Designing a minibinder against a Bacillota LytTR-type domain

A methionine sits on a strand of the target, an HTH LytTR-type domain-containing protein from Bacillota, in a site that mixes hydrophobic side chains with polar and charged ones. A helical minibinder of 92 residues lies across it. All structures and binding effects here are computed predictions, not measurements.

Target: MGEYIPVITKECSRKVRVDDIVYLEQRQRKVGIVTREATYECYEKISNIEKQLDERFYHTLKKLVVNLEQISAMRDQNVVFQNGTVLMLGRESYIRTKQVYTAYLRKLI

Starting binder: SRREELRRLLAELEQMASSEPNPQIANHLWMLKRFIEFLLENPDEPPSREAVALVFRRYRTMMRDERYRPFFERLRRVVRAEVARRRARRAQ

Structure prediction before any mutation:
């Protein structure tokens, strides 16, 4: 459980705070790493990044991992994040993700 | 067909997003691609009003980019027609 993950490209090597990650998305050969401040991309498989993460992160779609801690609300088949980002899920995915998110919220109480 | 139009939009979005050098702009394109994927994967389900509103808010932001403006005008037209079709079918 690291506080940071490395994001290394030819142009720049940096560390990204795990707490700042909103979601990860597999974009062909790259992973998009969306944080509260910026978006980064690196050549990597999302599964390799997932290994450095913790239980806050849920694989809601084949190509998408969301940080449950960054979700502000789920309604109308939307996942609304604290940074204003919105994901729309199909009915089945939404129901599964809502169950996971609700369980996560109950642990906070 | 409408389905074919949606598939063409999806392919164009993927090409645009993969070629976009600015990661923040690319992120908007990938998000729009996901909305089109929702429409294809759920052919008879109208998207929620909130989802449509949020998609068009991002579209409005992208309209300021002349590289993509003609594509977003077409995207807007196709998406509006498809959402209207689905809502009309649900009401029957």
């Amino acid at each position: 459980m690291g506080e940071y993950i490395p994001v290394i490209t030819k142009e720049c090597s940096r560390k990204v705070r795990v707490d700042d990650i909103v979601y990860l998305e597999q974009r062909q050969r790259k992973v998009g790493i969306v944080t509260r401040e910026a978006t980064y991309e690196c050549y990597e498989k999302i599964s390799n990044i997932e290994k450095q993460l913790d239980e806050r992160f849920y694989h809601t779609l084949k190509k998408l991992v969301v940080n449950l801690e960054q979700i502000s609300a789920m309604r109308d088949q939307n996942v609304v994040f604290q940074n204003g980002t919105v994901l729309m899920l199909g009915r089945e995915s939404y129901i599964r993700t809502k169950q996971v998110y609700t369980a996560y919220l109950r642990k906070l109480i | 067909s409408r389905r074919e139009e949606l598939r063409r939009l999806l392919a164009e979005l993927e090409q645009m997003a993969s070629s976009e050098p600015n990661p923040q702009i690319a992120n908007h394109l990938w998000m729009l691609k996901r909305f089109i994927e929702f429409l294809l994967e759920n052919p008879d389900e109208p998207p929620s009003r909130e989802a449509v509103a949020l998609v068009f808010r991002r579209y409005r932001t992208m309209m300021r980019d002349e590289r993509y403006r003609p594509f977003f005008e077409r995207l807007r037209r196709v998406v509006r027609a498809e959402v209207a079709r689905r809502r009309a079918r649900r009401a029957q």

Changes are always in the binder. Each mutant is built on, and compared with, the best design so far, called the baseline.

What is the predicted consequence of A26->V/E50->V? A26 grazes target E41, while E50 forms a salt bridge with target R75 but sits near the like-charged D76. Predicted binding is reduced. V26 only brushes target R27 and E41, and V50 has no steady partner. Losing the salt bridge may be the cost, though either change could be responsible.

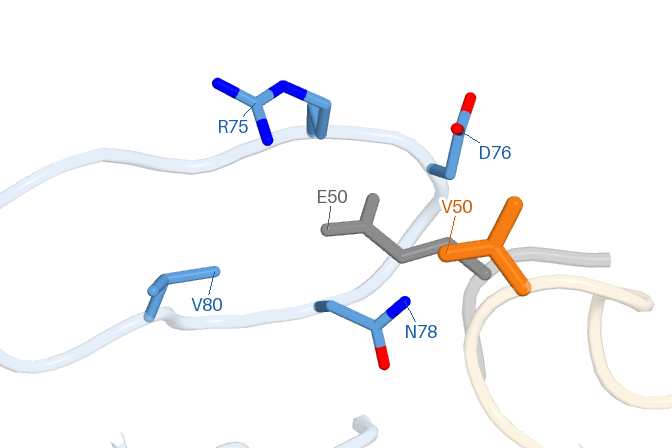
E50->V near target R75, D76, N78 and V80, with the old side chain gray, the new one orange and target residues blue. The close-ups each come from a single predicted structure, whose polar contacts are dashed; the text counts only contacts that most of the models share.

Does E45->Y hurt binding? This loop glutamate hydrogen-bonds to target Q77 and pairs with target R91. No, predicted binding is essentially unchanged, and the baseline stays. The tyrosine rests against Q77, perhaps making up for the lost polar contacts.

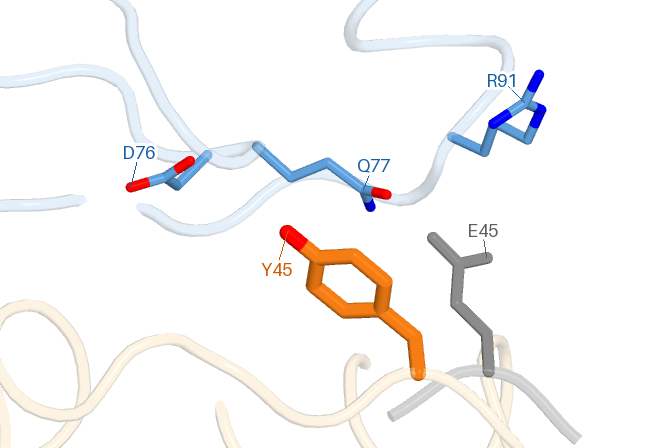
E45->Y with target D76, Q77 and R91.

Is E14->H/N27->W a downgrade? E14, in helix 1, hydrogen-bonds to target Q28. N27, in helix 2, hydrogen-bonds to target Y23 and R27 and touches T39. Yes, it is a predicted downgrade. The mutant cannot be placed reliably on the target, so its contacts are unknown. Tryptophan may be too bulky for asparagine's polar niche, but the changes are not separated.

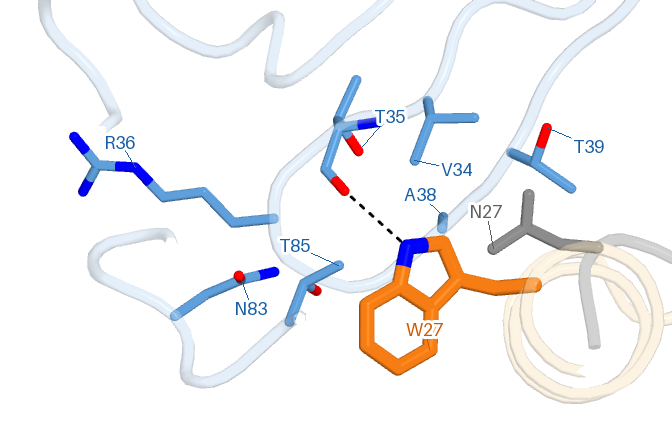
N27->W with target V34, T35, R36, A38, T39, N83 and T85.

True or false: L54->I alters binding very little. L54, in helix 3, lies against target V86. True in the prediction, so leucine stays. Isoleucine meets the same valine, and this hydrophobic contact seems indifferent to where the side chain branches.

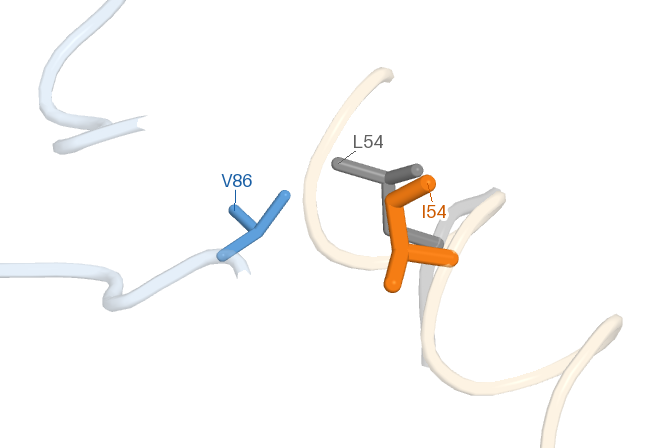
L54->I with target V86.

Where does P23->L/S48->A stand against the baseline? P23, in helix 2, just reaches target T39. S48, in a loop, hydrogen-bonds to target N78 and the backbone of D76. The mutant is far ahead in predicted binding and becomes the baseline. L23 lies across target T39 and E41, while A48 has no steady contact. Binder W30 and M31 gain contact with target Q28 and Y23 respectively, and binder N27 trades its hydrogen bond to Y23 for one to T39. Leucine's reach plausibly helps seat the helix, although this pair alone cannot assign credit.

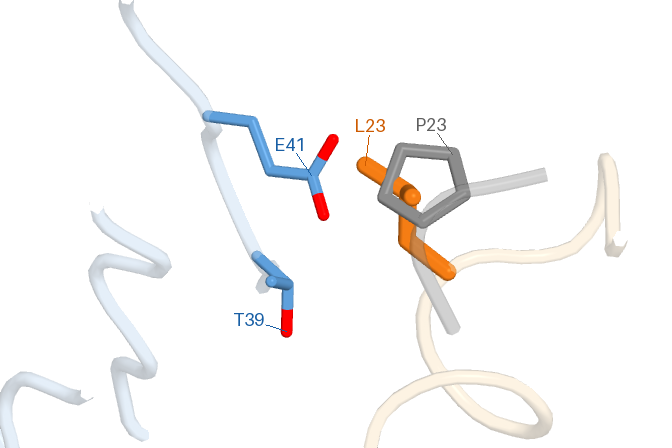
P23->L with target T39 and E41.

In what direction, if any, does L23->Q/M31->V move binding? L23 covers target T39 and E41, and M31 nestles against target Y23, T85 and L87. Predicted binding moves sharply downward. Q23 leaves E41 for target A38 and a hydrogen bond to the T39 backbone, and V31 only skims methionine's partners. Both changes may thin the hydrophobic packing along helix 2.

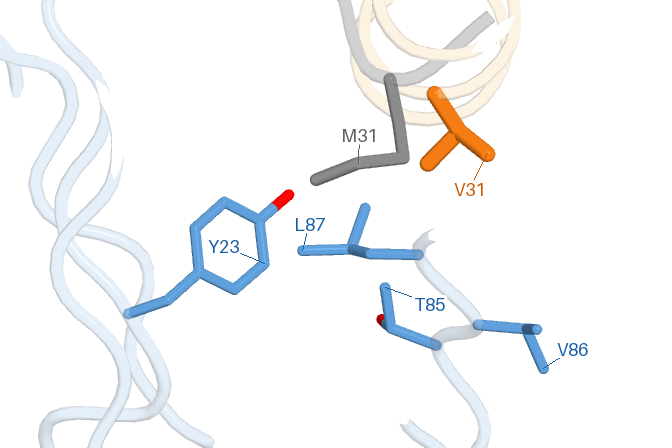
M31->V with target Y23, T85, V86 and L87.

How does L23->V/Y59->R affect binding? L23 rests on target T39 and E41, and Y59, in helix 3, hydrogen-bonds to the backbone of target V86. Predicted binding is greatly reduced. V23 still touches both partners, plus target Y40, but R59 holds nothing steadily and the binder shifts. The lost backbone bond, the shorter side chain at 23, or both could be to blame.

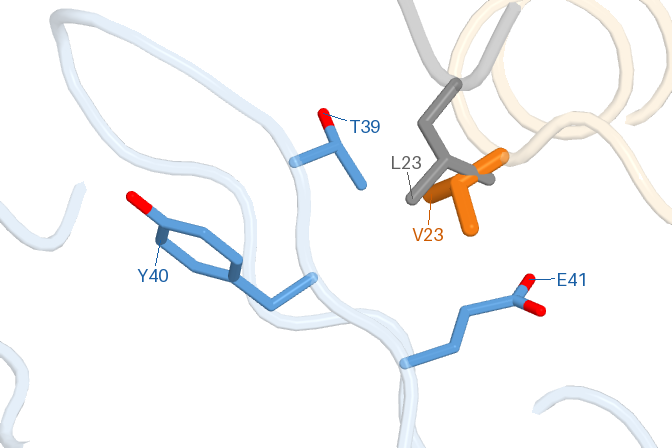
L23->V with target T39, Y40 and E41.

Does L23->A hurt binding? Here the leucine spanning target T39 and E41 changes alone. Yes, predicted binding suffers badly. Alanine reaches only T39, and the contact between binder W30 and target Q28 goes too, as does the hydrogen bond from binder N27 to T39. This isolates leucine's value and suggests that its bulk helps position the neighboring helical turns.

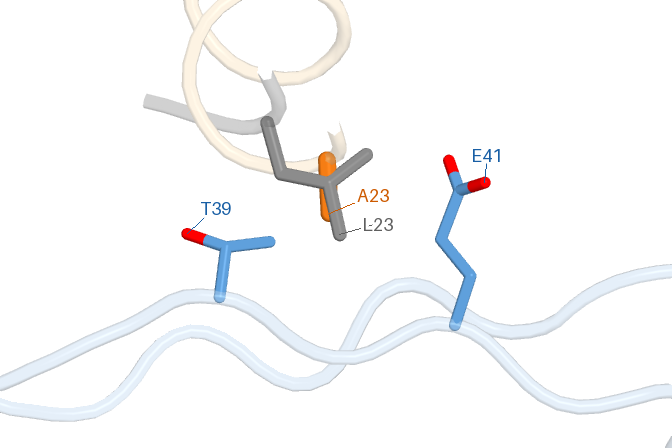
L23->A with target T39 and E41.

Should W30->D be considered a downgrade? The tryptophan, in helix 2, leans on target R27 and Q28. Yes, a large predicted downgrade. Aspartate forms a salt bridge with R27 but lies near the negative target E25, and binder E14 and S18 lose their hold on Q28. An ion pair is apparently a poor substitute for a broad ring, especially beside a repelling charge.

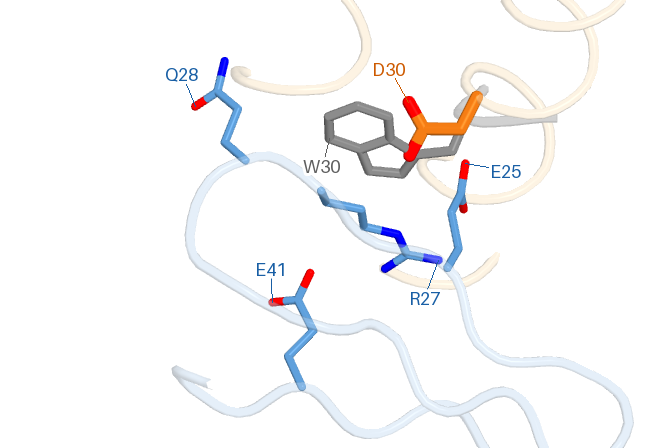
W30->D with target E25, R27, Q28 and E41.

True or false: L23->M/R58->M makes little difference. L23 contacts target T39 and E41. R58, in helix 3, lies along target G84 and V86 and hydrogen-bonds to the G84 backbone. False; predicted binding deteriorates. M23 keeps leucine's partners, but M58 finds no lasting contact and the binder shifts. Methionine cannot donate arginine's hydrogen bond, making position 58 a plausible but unproven cause.

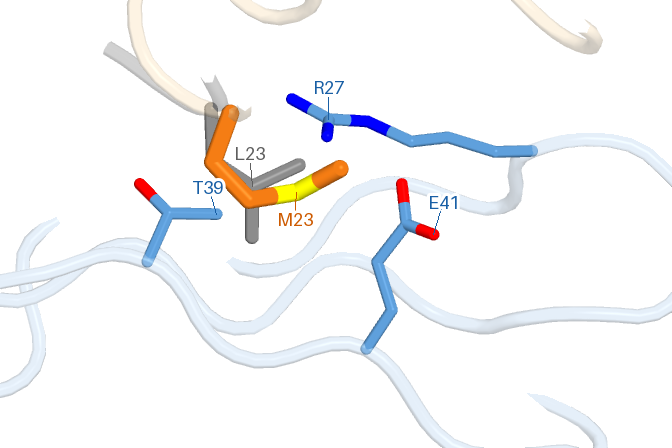
L23->M with target R27, T39 and E41.

Where does N27->Q/R58->K rank? N27 hydrogen-bonds to target R27 and T39, and R58 touches target V86 and bonds to the G84 backbone. It falls far behind the baseline in predicted binding. Q27 gives up its hydrogen bonds and touches target V34, while K58 keeps the backbone bond but loses the packing. Both changes conserve chemistry, so exact length and shape probably matter at one or both positions.

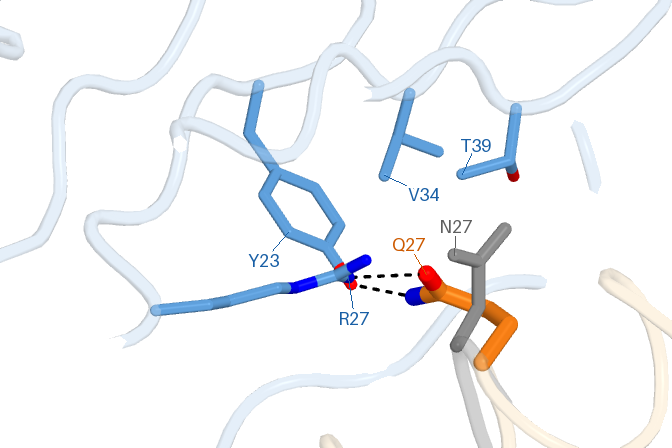
N27->Q with target Y23, R27, V34 and T39.

Which way, if any, does N42->F/A51->K move binding? N42, in a loop, grazes target G90. A51, in helix 3, touches target D76, and its backbone hydrogen-bonds to target N78. Predicted binding goes downward. F42 settles against G90 and K51 against target M88, but the N78 bond is gone, as is the bond from binder R58 to target G84. Lysine may be too long to let helix 3 lie close, though F42 could contribute.

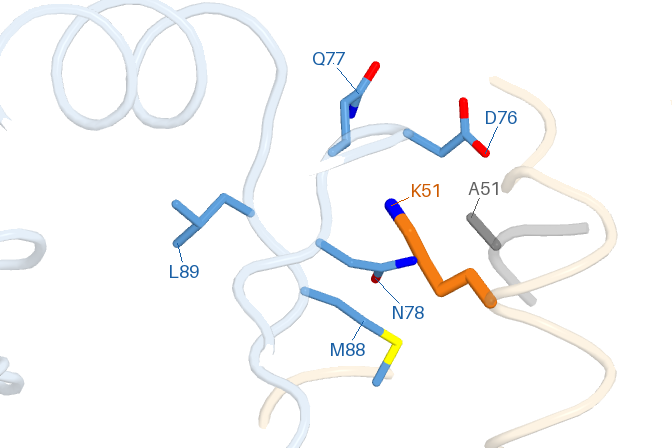
A51->K with target D76, Q77, N78, M88 and L89.

What does R34->H do to binding? In the baseline this helix 2 arginine lies against target L61 and L87. Predicted binding is enhanced, and the mutant becomes the baseline. Histidine keeps both leucines, adds target L64 and hydrogen-bonds to target E25. A compact ring with a polar edge seems to suit this hydrophobic patch bordered by an acid better than a long charged chain does.

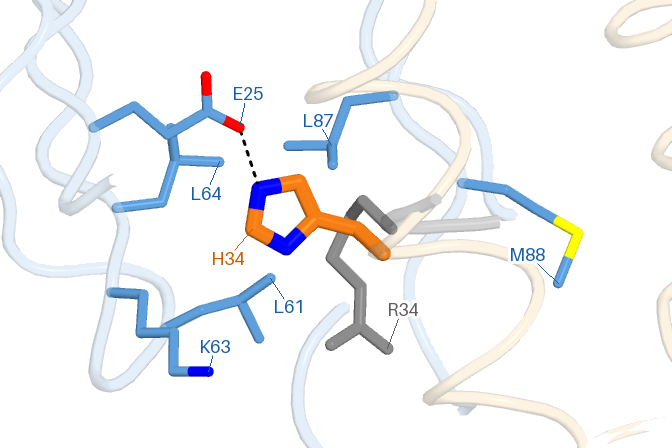
R34->H with target E25, L61, K63, L64, L87 and M88.

Does A51->G/V78->A hurt binding? A51 now touches target M88 and bonds through its backbone to target N78, while binder V78, in helix 4, has no steady contact with the target. No, it is predicted to help, and both changes enter the baseline. G51 keeps the backbone bond and A78 stays out of contact. Binder W30, F38 and E50 gain packing against target E25, L89 and D76 respectively. Removing a methyl group at 51 may allow a closer fit, but an indirect effect of A78 is also possible.

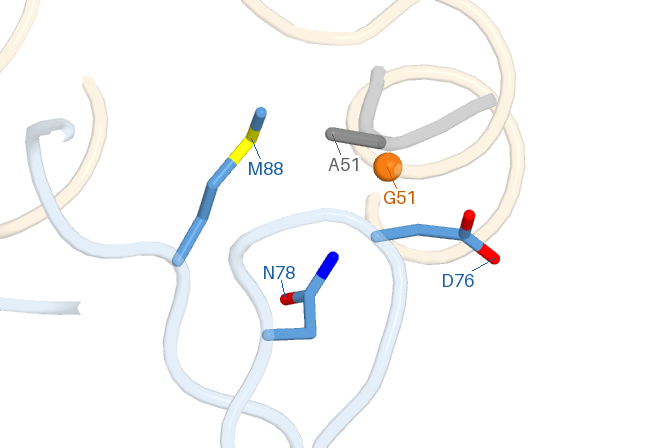
A51->G with target D76, N78 and M88.

Is E45->D/P47->V a step down? In the loop before helix 3, E45 lies against target R91 and hydrogen-bonds to its backbone, while P47 brushes target Q77 and M88. Yes, a steep one in the prediction. V47 makes firmer contact with both, but D45 hardly reaches R91, and binder H34 loses its bond to target E25. Since tyrosine was tolerated at 45 earlier, the cause may be aspartate's short reach or the loss of proline's stiffness.

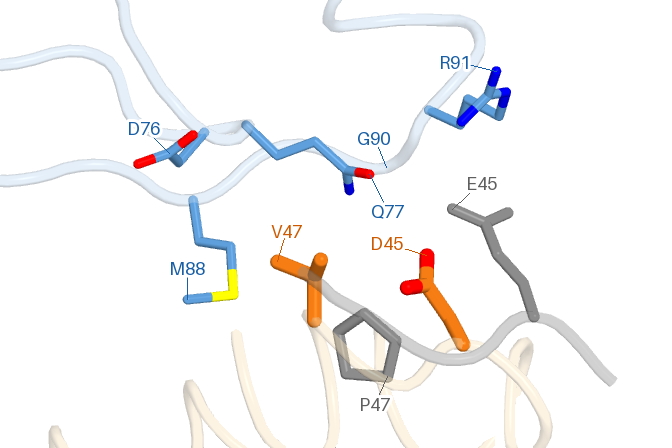
E45->D/P47->V with target D76, Q77, M88, G90 and R91.

True or false: W30->Y has little effect. W30 now spreads over target E25, R27 and Q28. True; predicted binding is about the same, and tryptophan stays. Tyrosine lets go of Q28 but covers the other two. Given the aspartate result, an aromatic face seems to matter more than which ring supplies it.

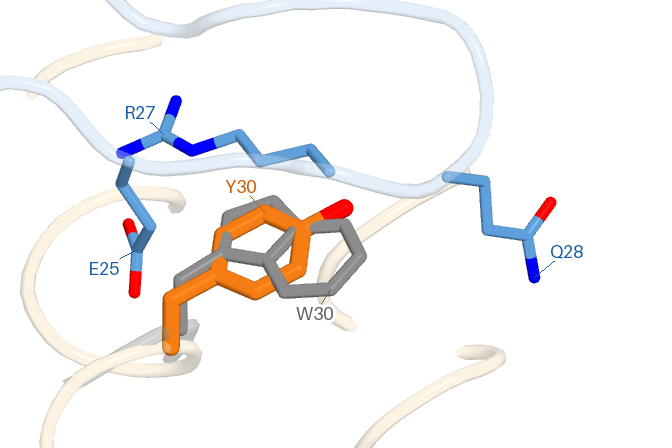
W30->Y with target E25, R27 and Q28.

How does A48->S/E66->P compare with the baseline? A48 now touches target D76 and Q77 and bonds to Q77 through its backbone, while E66 sits in a loop with no steady target partner. Predicted binding is level, so neither change is kept. Serine repeats alanine's contacts and proline makes none. This suggests that leucine supplied most of the earlier gain from P23->L/S48->A.

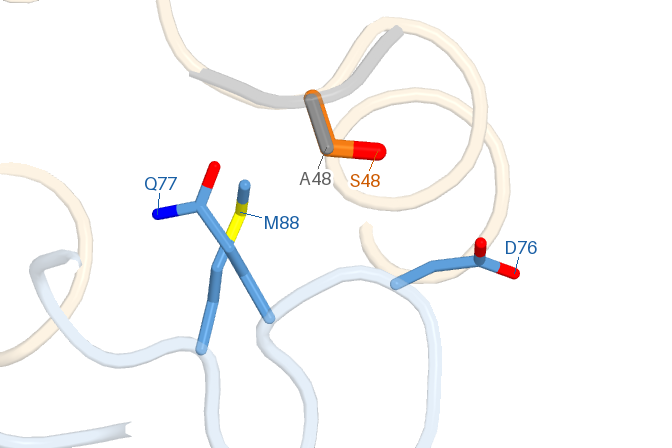
A48->S with target D76, Q77 and M88.

In what direction, if any, does L54->F move binding? L54 now meets target N78 and V86. Predicted binding stays about where it is, and leucine remains. Phenylalanine also reaches target V80, to no evident benefit. The position seems to have room for hydrophobic side chains of varied shape.

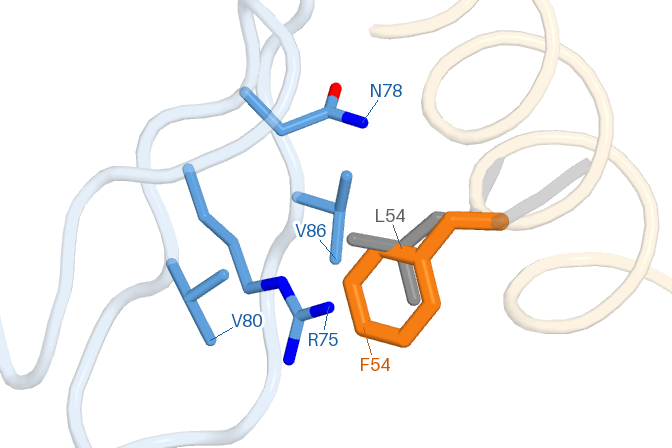
L54->F with target R75, N78, V80 and V86.

What follows from L23->A/F38->L? L23 spans target T39 and E41, and F38, in helix 2, covers target M88, L89 and G90. Predicted binding is greatly reduced. A23 scarcely meets T39, L38 retains only L89, and binder H34 loses its bond to target E25. The smaller side chain at 38 may add to the damage, but L23->A was already very costly alone.

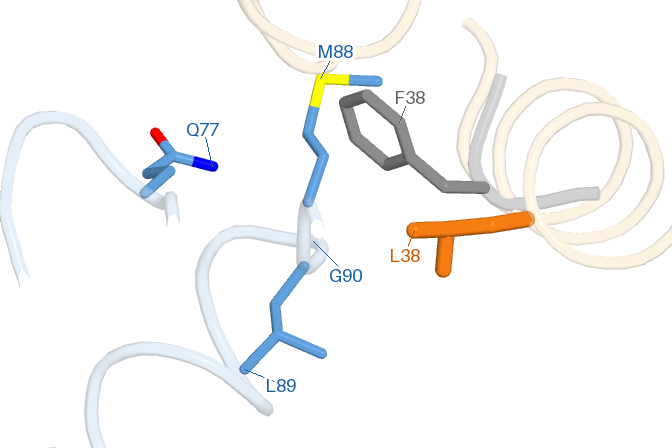
F38->L with target Q77, M88, L89 and G90.

The best design overall carries P23->L/R34->H/S48->A/A51->G/V78->A. It is predicted to bind far better than the start, and its interface is modelled with confidence.

Final binder: SRREELRRLLAELEQMASSEPNLQIANHLWMLKHFIEFLLENPDEPPAREGVALVFRRYRTMMRDERYRPFFERLRRAVRAEVARRRARRAQ

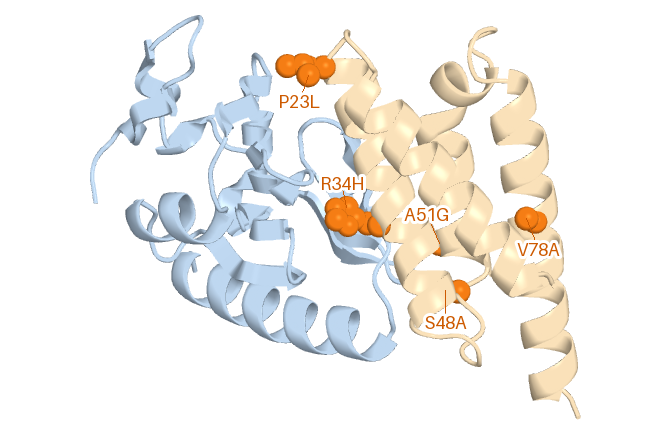
The whole final complex, with the target pale blue, the binder pale orange and side chains that differ from the start as orange spheres.

The predictions favor a binder whose helix 2 carries leucine at 23 over target T39 and E41, an aromatic ring at 30 over target E25 and R27, and histidine at 34 between target E25 and the nearby leucines. Single changes support each of these. Paired changes suggest, less firmly, keeping N27 for its hydrogen bonds, M31 and F38 for packing, and E45 and P47 in the loop. Binder F35, F38, V52 and V55 gather around target M88.

In helix 3, the predictions lean toward a very small residue at 51, with its backbone bonded to target N78, and toward R58 and Y59 bonded to the backbone of target G84 and V86. Position 54 accepts leucine, isoleucine or phenylalanine, and 48 alanine or serine. They disfavor alanine at 23 and aspartate at 30 and, more tentatively, larger side chains at 27 or 51 and changes that give up hydrogen bonds to the target's backbone.